# Mutating a minibinder against a DUF6527 family protein

Target, a DUF6527 family protein from Gammaproteobacteria: MSAFVAISPVLASASEGSVAFFCKGCDAPHIIHVGQGSGERWSFNGNYERPTFSPSVLVTWSPGRVCHSFIADGRIQYLDDSFHEIAGQTVDLARWAENWEAW

Starting minibinder: QKAKKLKNGGYEIPNGFVMAEFKKEFNKLKASKLSKKEKRRIGYEVIKKLRKEHPEFEDDLYELFESAIEPLVRQ

This is the structural model for those sequences.
């Protein structure tokens, strides 16, 4: 089965029970490791429509170029240290299927 | 790549540069007039190169890249 099949309007499947969301700031998916597995695992509130993950998510593109966010109640809050134009904003999570298909 | 705990309490996924490099090549394929067969061949060569250069590359990221290529060339 191919990864990144939508499992809600805003989340997609990833391997080993992990999930992905589409980050409009990075124009790319980000993977959140939940459930059982090696490494650190985010807590997930189990709400696929309006997810909350804890703790924050930091994606490092290159030294000094990061996307840093909190995801709560189906919204993503980008912190000011994010490299892209929507740093400091809180927006609804992007719809997975539409953004992935255009990607 | 496994998530790593940061000293400030957040978690990190340190694979953005691999994703950025793949996206650059993927966009070139997406825009090209190459046949679907040739796009598939080139797409898998990009994935192979990235996995060789980044042996820590997680299966999740490999499947992500493969999933991007399959819709591009599926008939």
């Amino acid at each position: 089965m191919s990864a990144f099949v939508a499992i809600s309007p805003v989340l997609a499947s990833a391997s080993e029970g992990s999930v992905a969301f589409f980050c409009k700031g990075c124009d790319a998916p980000h993977i959140i490791h939940v459930g059982q597995g090696s490494g650190e695992r985010w807590s997930f509130n189990g709400n696929y429509e309006r997810p909350t993950f804890s703790p924050s998510v930091l994606v490092t593109w290159s030294p000094g170029r990061v996307c840093h966010s909190f995801i709560a109640d189906g919204r993503i809050q980008y912190l000011d240290d994010s490299f892209h134009e929507i740093a400091g904003q809180t927006v609804d999570l992007a719809r997975w299927a539409e953004n992935w298909e255009a990607w | 790549q496994k998530a790593k705990k940061l000293k400030n309490g957040g978690y990190e996924i340190p694979n953005g540069f691999v994703m950025a490099e793949f996206k650059k090549e993927f966009n070139k394929l997406k825009a090209s007039k190459l046949s679907k067969k040739e796009k598939r061949r080139i797409g898998y060569e990009v994935i192979k190169k990235l996995r060789k250069e980044h042996p820590e590359f997680e299966d999740d990221l490999y499947e992500l890249f493969e999933s991007a290529i399959e819709p591009l060339v599926r008939q």

All structures here are predicted, and each binding outcome is computed from them rather than measured.

## Y11→V and K23→D

What happens when the binder takes Y11→V in its second strand and K23→D in its first helix?

Prediction: The pair is computed to be unfavorable, so the starting design remains the parent sequence. One mutation removes an aromatic ring and the other reverses a charge, but neither design has a reliable placement on the target, so contacts cannot explain the result.

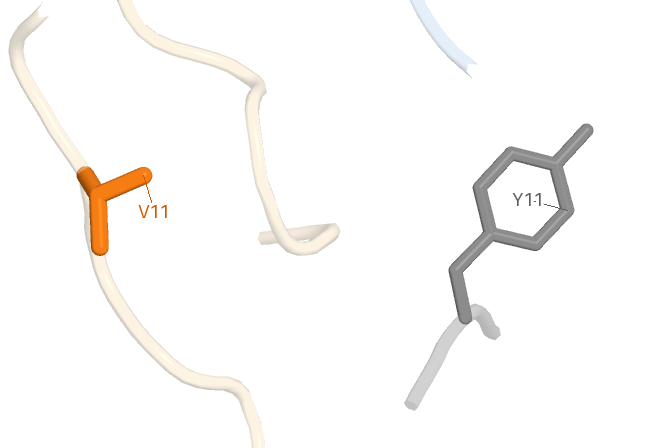
Y11→V with no target residue close enough to draw, in close-up colours of gray for old side chains, orange for new ones and blue for the target. Throughout, dashed lines are the polar contacts of just the one model drawn; some don't hold up in repeat predictions, and the text doesn't count them.

## F17→Y and K23→G

How does the binder's first helix respond to F17→Y with K23→G?

Prediction: This variant is computed to be unfavorable and is dropped. Glycine tends to loosen helices, which may outweigh the modest addition of a hydroxyl at position 17, but the binding position remains uncertain.

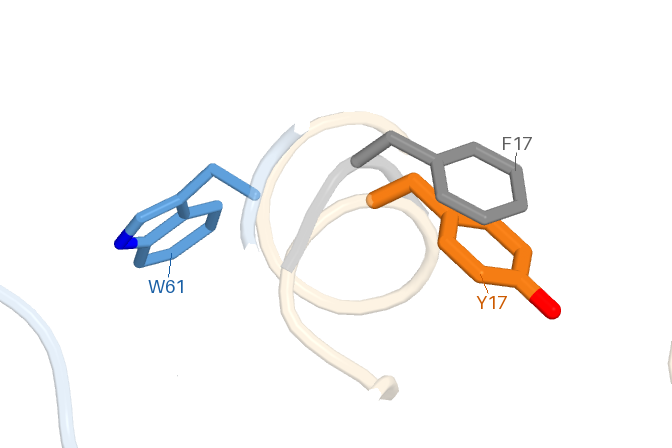
F17→Y with target W61.

## K5→N and G9→I

What follows from K5→N and G9→I in the binder's first and second strands?

Prediction: The computed effect is unfavorable, and the parent sequence stays. Isoleucine cannot adopt many backbone angles open to glycine, a possible strain on the fold. There are no dependable contacts to compare.

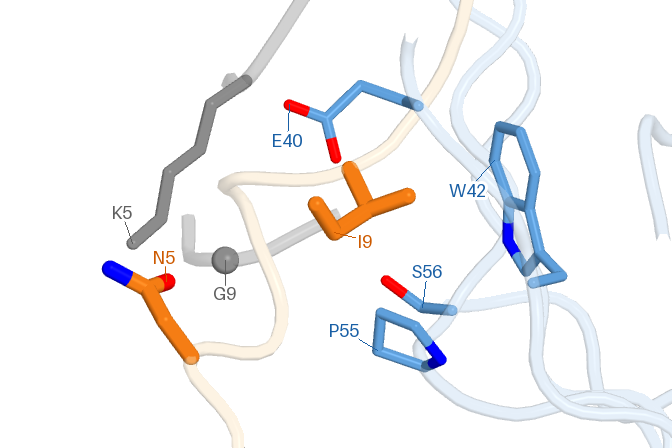
K5→N and G9→I with target E40, W42, P55 and S56.

## G10→L and K23→F

How does the binder fare with G10→L in its second strand and K23→F in its first helix?

Prediction: Together they are computed to be unfavorable and are discarded. The added hydrophobic bulk yields no settled interface. Every variant replacing K23 has fared worse, hinting that lysine is useful there, though each carries another mutation.

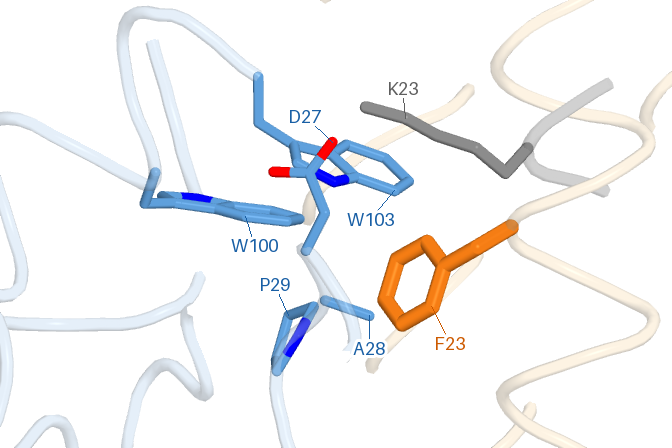
K23→F with target D27, P29, W100 and W103.

## G16→L and D60→E

What is the effect of G16→L in the binder's first helix with D60→E in its third?

Prediction: The calculation finds this unfavorable, leaving the parent sequence unchanged. Both side chains grow while charge is preserved, but without a trustworthy complex the cause is unclear.

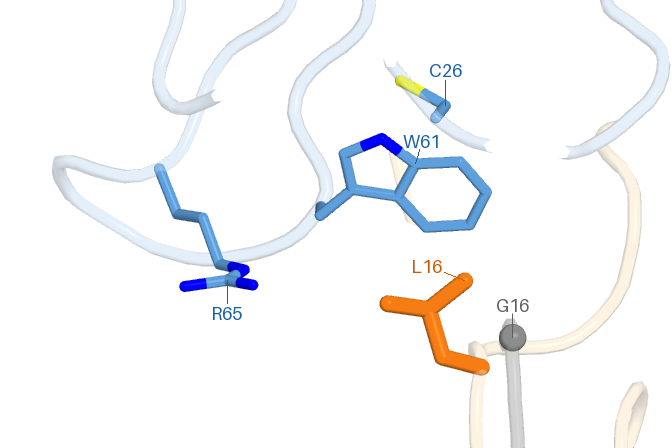
G16→L with target C26, W61 and R65.

## K30→E and L64→I

What do K30→E in the binder's first helix and L64→I in its third do?

Prediction: They are computed to be unfavorable and are not kept. The first reverses a charge, and the second moves a branch closer to the backbone, which helices tolerate less well. The binder's placement is still unresolved.

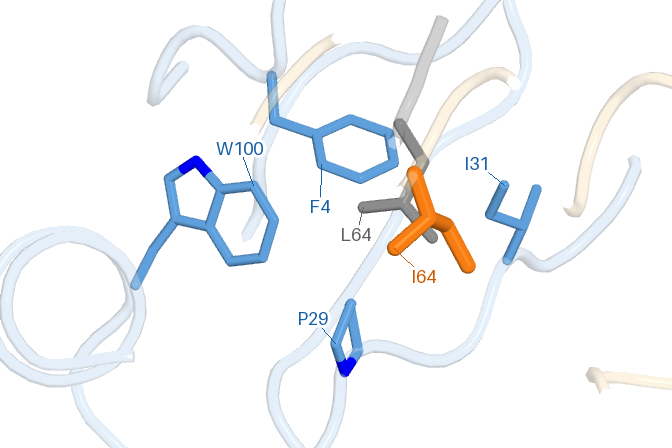
L64→I with target F4, P29, I31 and W100.

## D60→E and L64→M

How does combining D60→E and L64→M in the binder's third helix turn out?

Prediction: The combination is computed to be roughly neutral, so the parent sequence stands. An acid stays acidic and a hydrophobic residue stays hydrophobic. With neither design reliably docked, this says little about what an interface would tolerate.

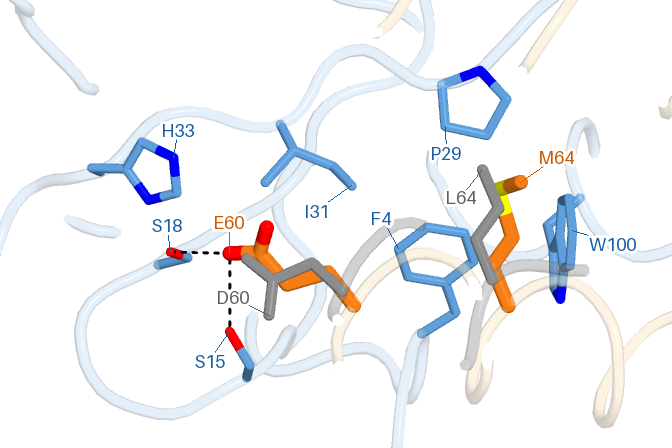
D60→E and L64→M with target F4, S15, P29, I31, H33 and W100.

## K2→Y and F26→K

What comes of K2→Y in the binder's N-terminal loop and F26→K in its first helix?

Prediction: This variant is computed to be strongly favorable and becomes the parent sequence. A credible complex now appears. Binder K26 lies against target W103 and hydrogen-bonds to its backbone, while binder Y2 grazes target H33 and G39.

Lysine plausibly suits this site because its hydrocarbon stem can cover a ring while its tip donates a hydrogen bond, which phenylalanine cannot do. W103 also ends the target chain, where a positive charge should be welcome. Neither mutation is tested alone, so the credit is shared.

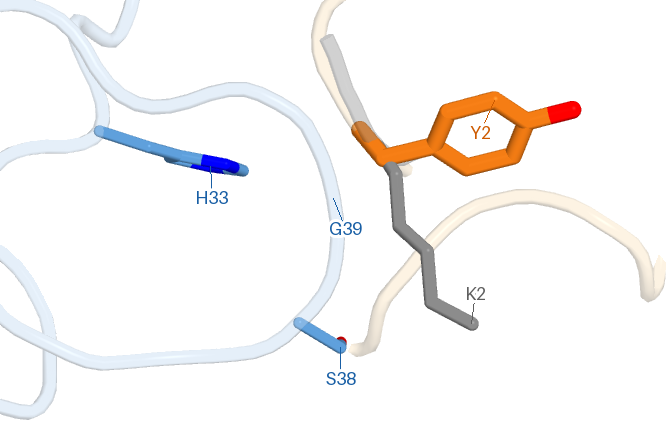
K2→Y with target H33, S38 and G39.

## K5→Y and D60→I

What happens with K5→Y in the binder's first strand and D60→I in its third helix?

Prediction: A large unfavorable change is computed, and the variant is rejected. In the parent sequence, binder K5 rests against target E40 and binder D60 hydrogen-bonds to target S15. The variant has no dependable placement. Removing a positive charge beside an acid could hurt, as could installing isoleucine, whose side chain cannot hydrogen-bond.

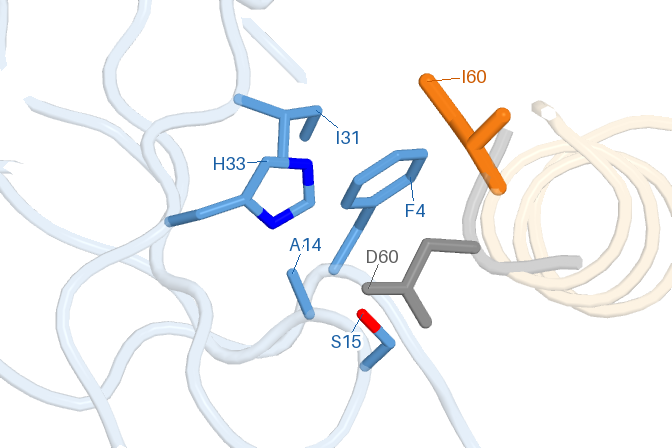
D60→I with target F4, A14, S15, I31 and H33.

## K4→E and L64→A

How do K4→E in the binder's first strand and L64→A in its third helix affect the complex?

Prediction: They are computed to be highly unfavorable and are left behind. Binder L64 sits against a hydrophobic patch of target F4, P29, I31 and W100, and binder K4 skims target E40. After mutation the docking becomes uncertain. Alanine probably leaves the patch underfilled, and the new glutamate may repel E40.

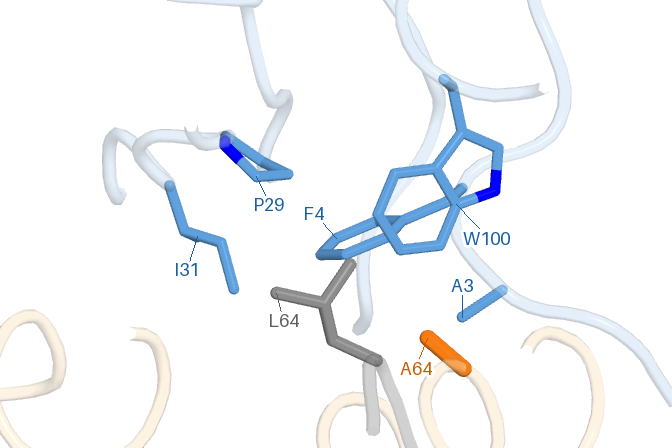
L64→A with target A3, F4, P29, I31 and W100.

## I42→K and P71→I

What results from I42→K in the binder's second helix and P71→I in its third?

Prediction: The pair is computed to be very favorable and is carried forward. Binder P71 has no lasting target contact, whereas I71 settles against target W100 and E101, and binder Q75 gains a hydrogen bond to the E101 backbone. Position 42 stays off the interface.

Replacing proline may regularize the helix while adding hydrophobic surface, though K42 could contribute indirectly. The gain comes despite binder E12 losing contact with target L58, and binder K23 losing its packing with target D27 and its hydrogen bond to the target C26 backbone.

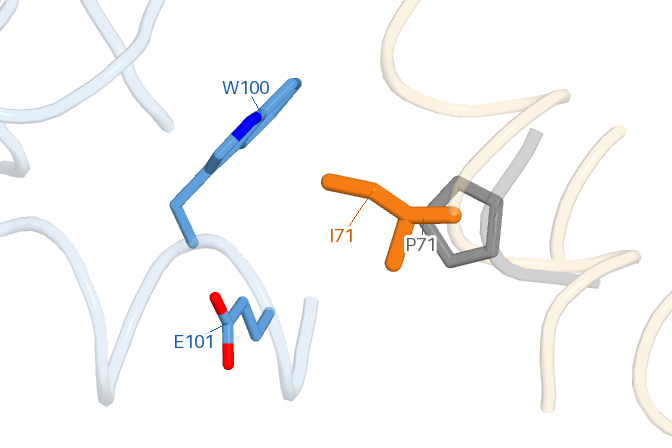
P71→I with target W100 and E101.

## Y44→K and K48→R

What do Y44→K and K48→R in the binder's second helix change?

Prediction: The computed outcome is essentially unchanged, so the parent sequence is retained. Neither position consistently touches the target, before or after. Elsewhere, binder D60 gains a hydrogen bond to target H33 and binder K23 loses a salt bridge with target D27, changes that may offset each other.

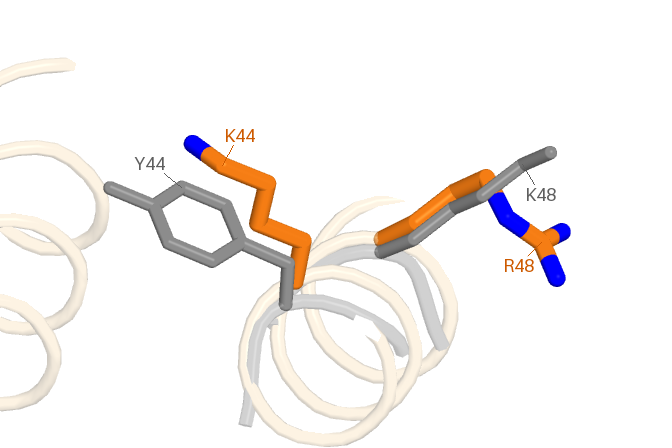
Y44→K and K48→R, with no target residue close enough to draw.

## K4→R and P14→L

How does the binder respond to K4→R in its first strand and P14→L in the loop after its second?

Prediction: This variant is computed to be favorable and takes over as the parent sequence. Binder K4 has no persistent contact in this background, while R4 just reaches target E40. Position 14 makes no steady contact either way.

Binder E12 regains target L58, and binder K23 recovers its contacts with target C26 and D27, although binder I13 and G16 lose backbone hydrogen bonds with target T60. Removing proline may let the loop reseat its neighbors, but the contacts do not single out a cause.

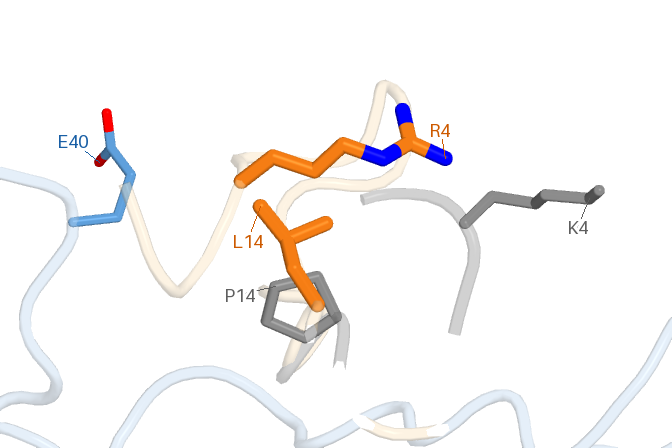
K4→R and P14→L with target E40.

## A20→Q and F22→M

What is the outcome of A20→Q and F22→M in the binder's first helix?

Prediction: These mutations are computed to be unfavorable and are not adopted. Binder position 20 touches target W61 with either side chain, but M22 loses the contact that F22 makes with target W103. A flat ring may suit tryptophan better than flexible methionine does.

Binder K5 and Y11 also lose interactions with target E40, and binder K23 loses its bond to the target C26 backbone. New contacts from binder Y11, M19 and D60 to target R41, P29 and S2, respectively, apparently do not compensate.

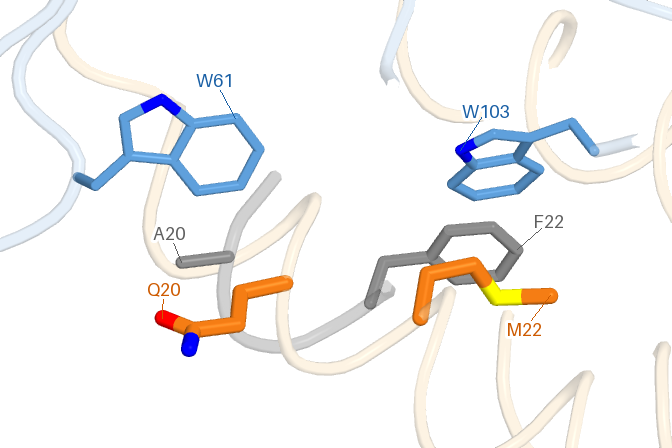
A20→Q and F22→M with target W61 and W103.

## L61→I and E63→L

What follows from L61→I and E63→L in the binder's third helix?

Prediction: The effect is computed to be sharply unfavorable, and the parent sequence holds. Before and after, binder position 61 only brushes target I31, and position 63 only brushes target F4, so local contacts explain little. The losses lie elsewhere: binder K5 and Y11 lose interactions with target E40, and binder I13 leaves target H30. Altered helix packing might be shifting the strands.

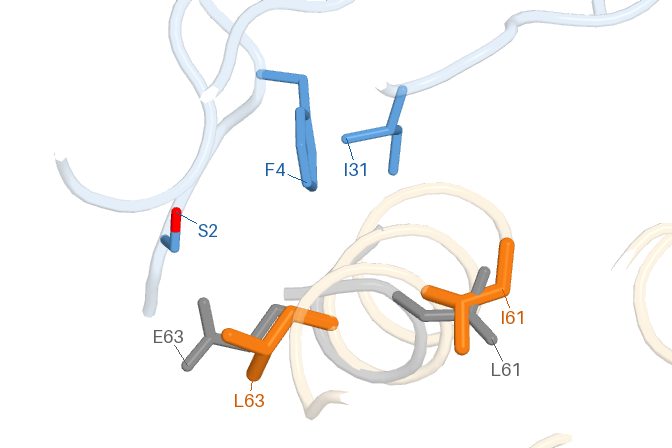
L61→I and E63→L with target S2, F4 and I31.

## L64→Y and A68→I

How does the binder's third helix fare with L64→Y and A68→I?

Prediction: This pairing is computed to be strongly unfavorable and is set aside. Binder L64 covers the hydrophobic patch around target I31, and binder A68 nestles against target W100 and W103. With both enlarged, no reliable complex remains, suggesting that this face has little spare room.

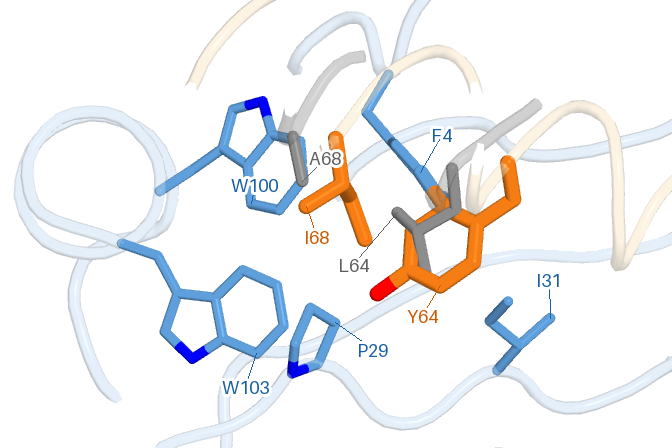
L64→Y and A68→I with target F4, P29, I31, W100 and W103.

## L64→Y and A68→L

What happens when binder L64→Y is paired with A68→L?

Prediction: Again the computed result is very unfavorable, and the variant is dropped. The placement that holds binder L64 and A68 against the target is no longer dependable. Leucine suits helices better than isoleucine yet brings no rescue, which is consistent with crowding. Because both variants contain Y64, the cost of enlarging position 68 alone is unknown.

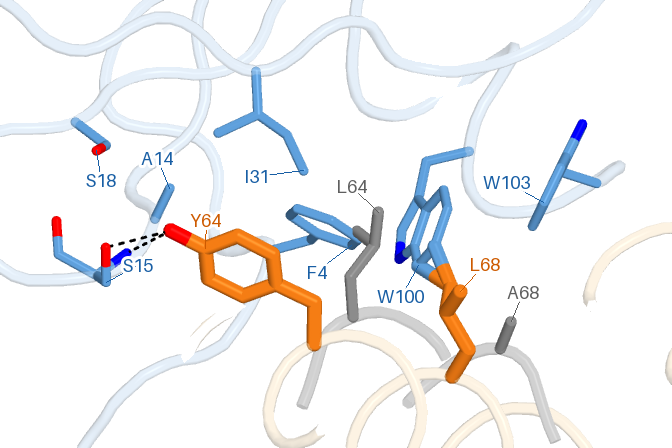
L64→Y and A68→L with target F4, S15, I31, W100 and W103.

## L6→A and L64→V

What do L6→A in the binder's first strand and L64→V in its third helix do?

Prediction: They are computed to be unfavorable by a wide margin and are not retained. Binder A6 only grazes target L58, which L6 presses against. Binder V64 keeps target F4, I31 and W100 but no longer reaches P29. Binder I13, M19 and D60 also lose packing with target H30, W103 and S15, respectively. Shortening both leucines probably loosens the fit across the interface.

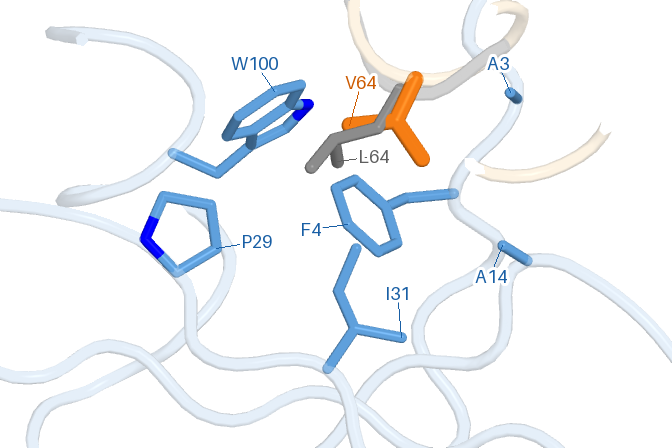
L64→V with target F4, P29, I31 and W100.

## What the target wants from a binder

The best design carries K2→Y, K4→R, P14→L, F26→K, I42→K and P71→I. It is computed to be far more favorable than the start, with a confidently modelled interface.

Final sequence: QYARKLKNGGYEILNGFVMAEFKKEKNKLKASKLSKKEKRRKGYEVIKKLRKEHPEFEDDLYELFESAIEILVRQ

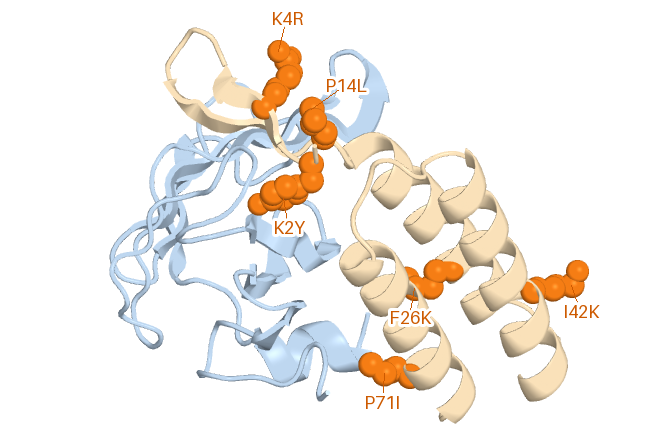
The final complex, with the target pale blue, the binder pale orange and side chains that differ from the start as orange spheres.

The predictions favor a binder strand that pairs with the target's, joining the backbones of binder Y11 and I13 to target S56 and L58. Aromatic Y11 covers target W42 and P55 and hydrogen-bonds to E40. Hydrophobic binder I13 meets target V57 and V59, and binder L6 meets target L58. Positive side chains at binder positions 4 and 5 appear to suit target E40.

In the binder's first helix, the models favor aromatic or hydrophobic F17, M19 and F22 against target W61 and W103, along with lysines that reach polar partners. Binder K23 forms a salt bridge with target D27, while binder K26 and K30 hydrogen-bond to the backbone at the target's C-terminus.

In the third helix, they favor a hydrogen-bonding aspartate at 60 for target S15, leucine at 64 for target F4, P29, I31 and W100, a small residue at 68, and isoleucine at 71 beside target W100. Binder R74 adds a salt bridge with target E101.

Since all mutations come in pairs, individual preferences remain inferences. With that limit, the predictions argue against shrinking binder L6 and L64, enlarging positions 64 and 68 together, placing an acid near target E40, removing the ring at binder position 22, or keeping proline at binder position 71.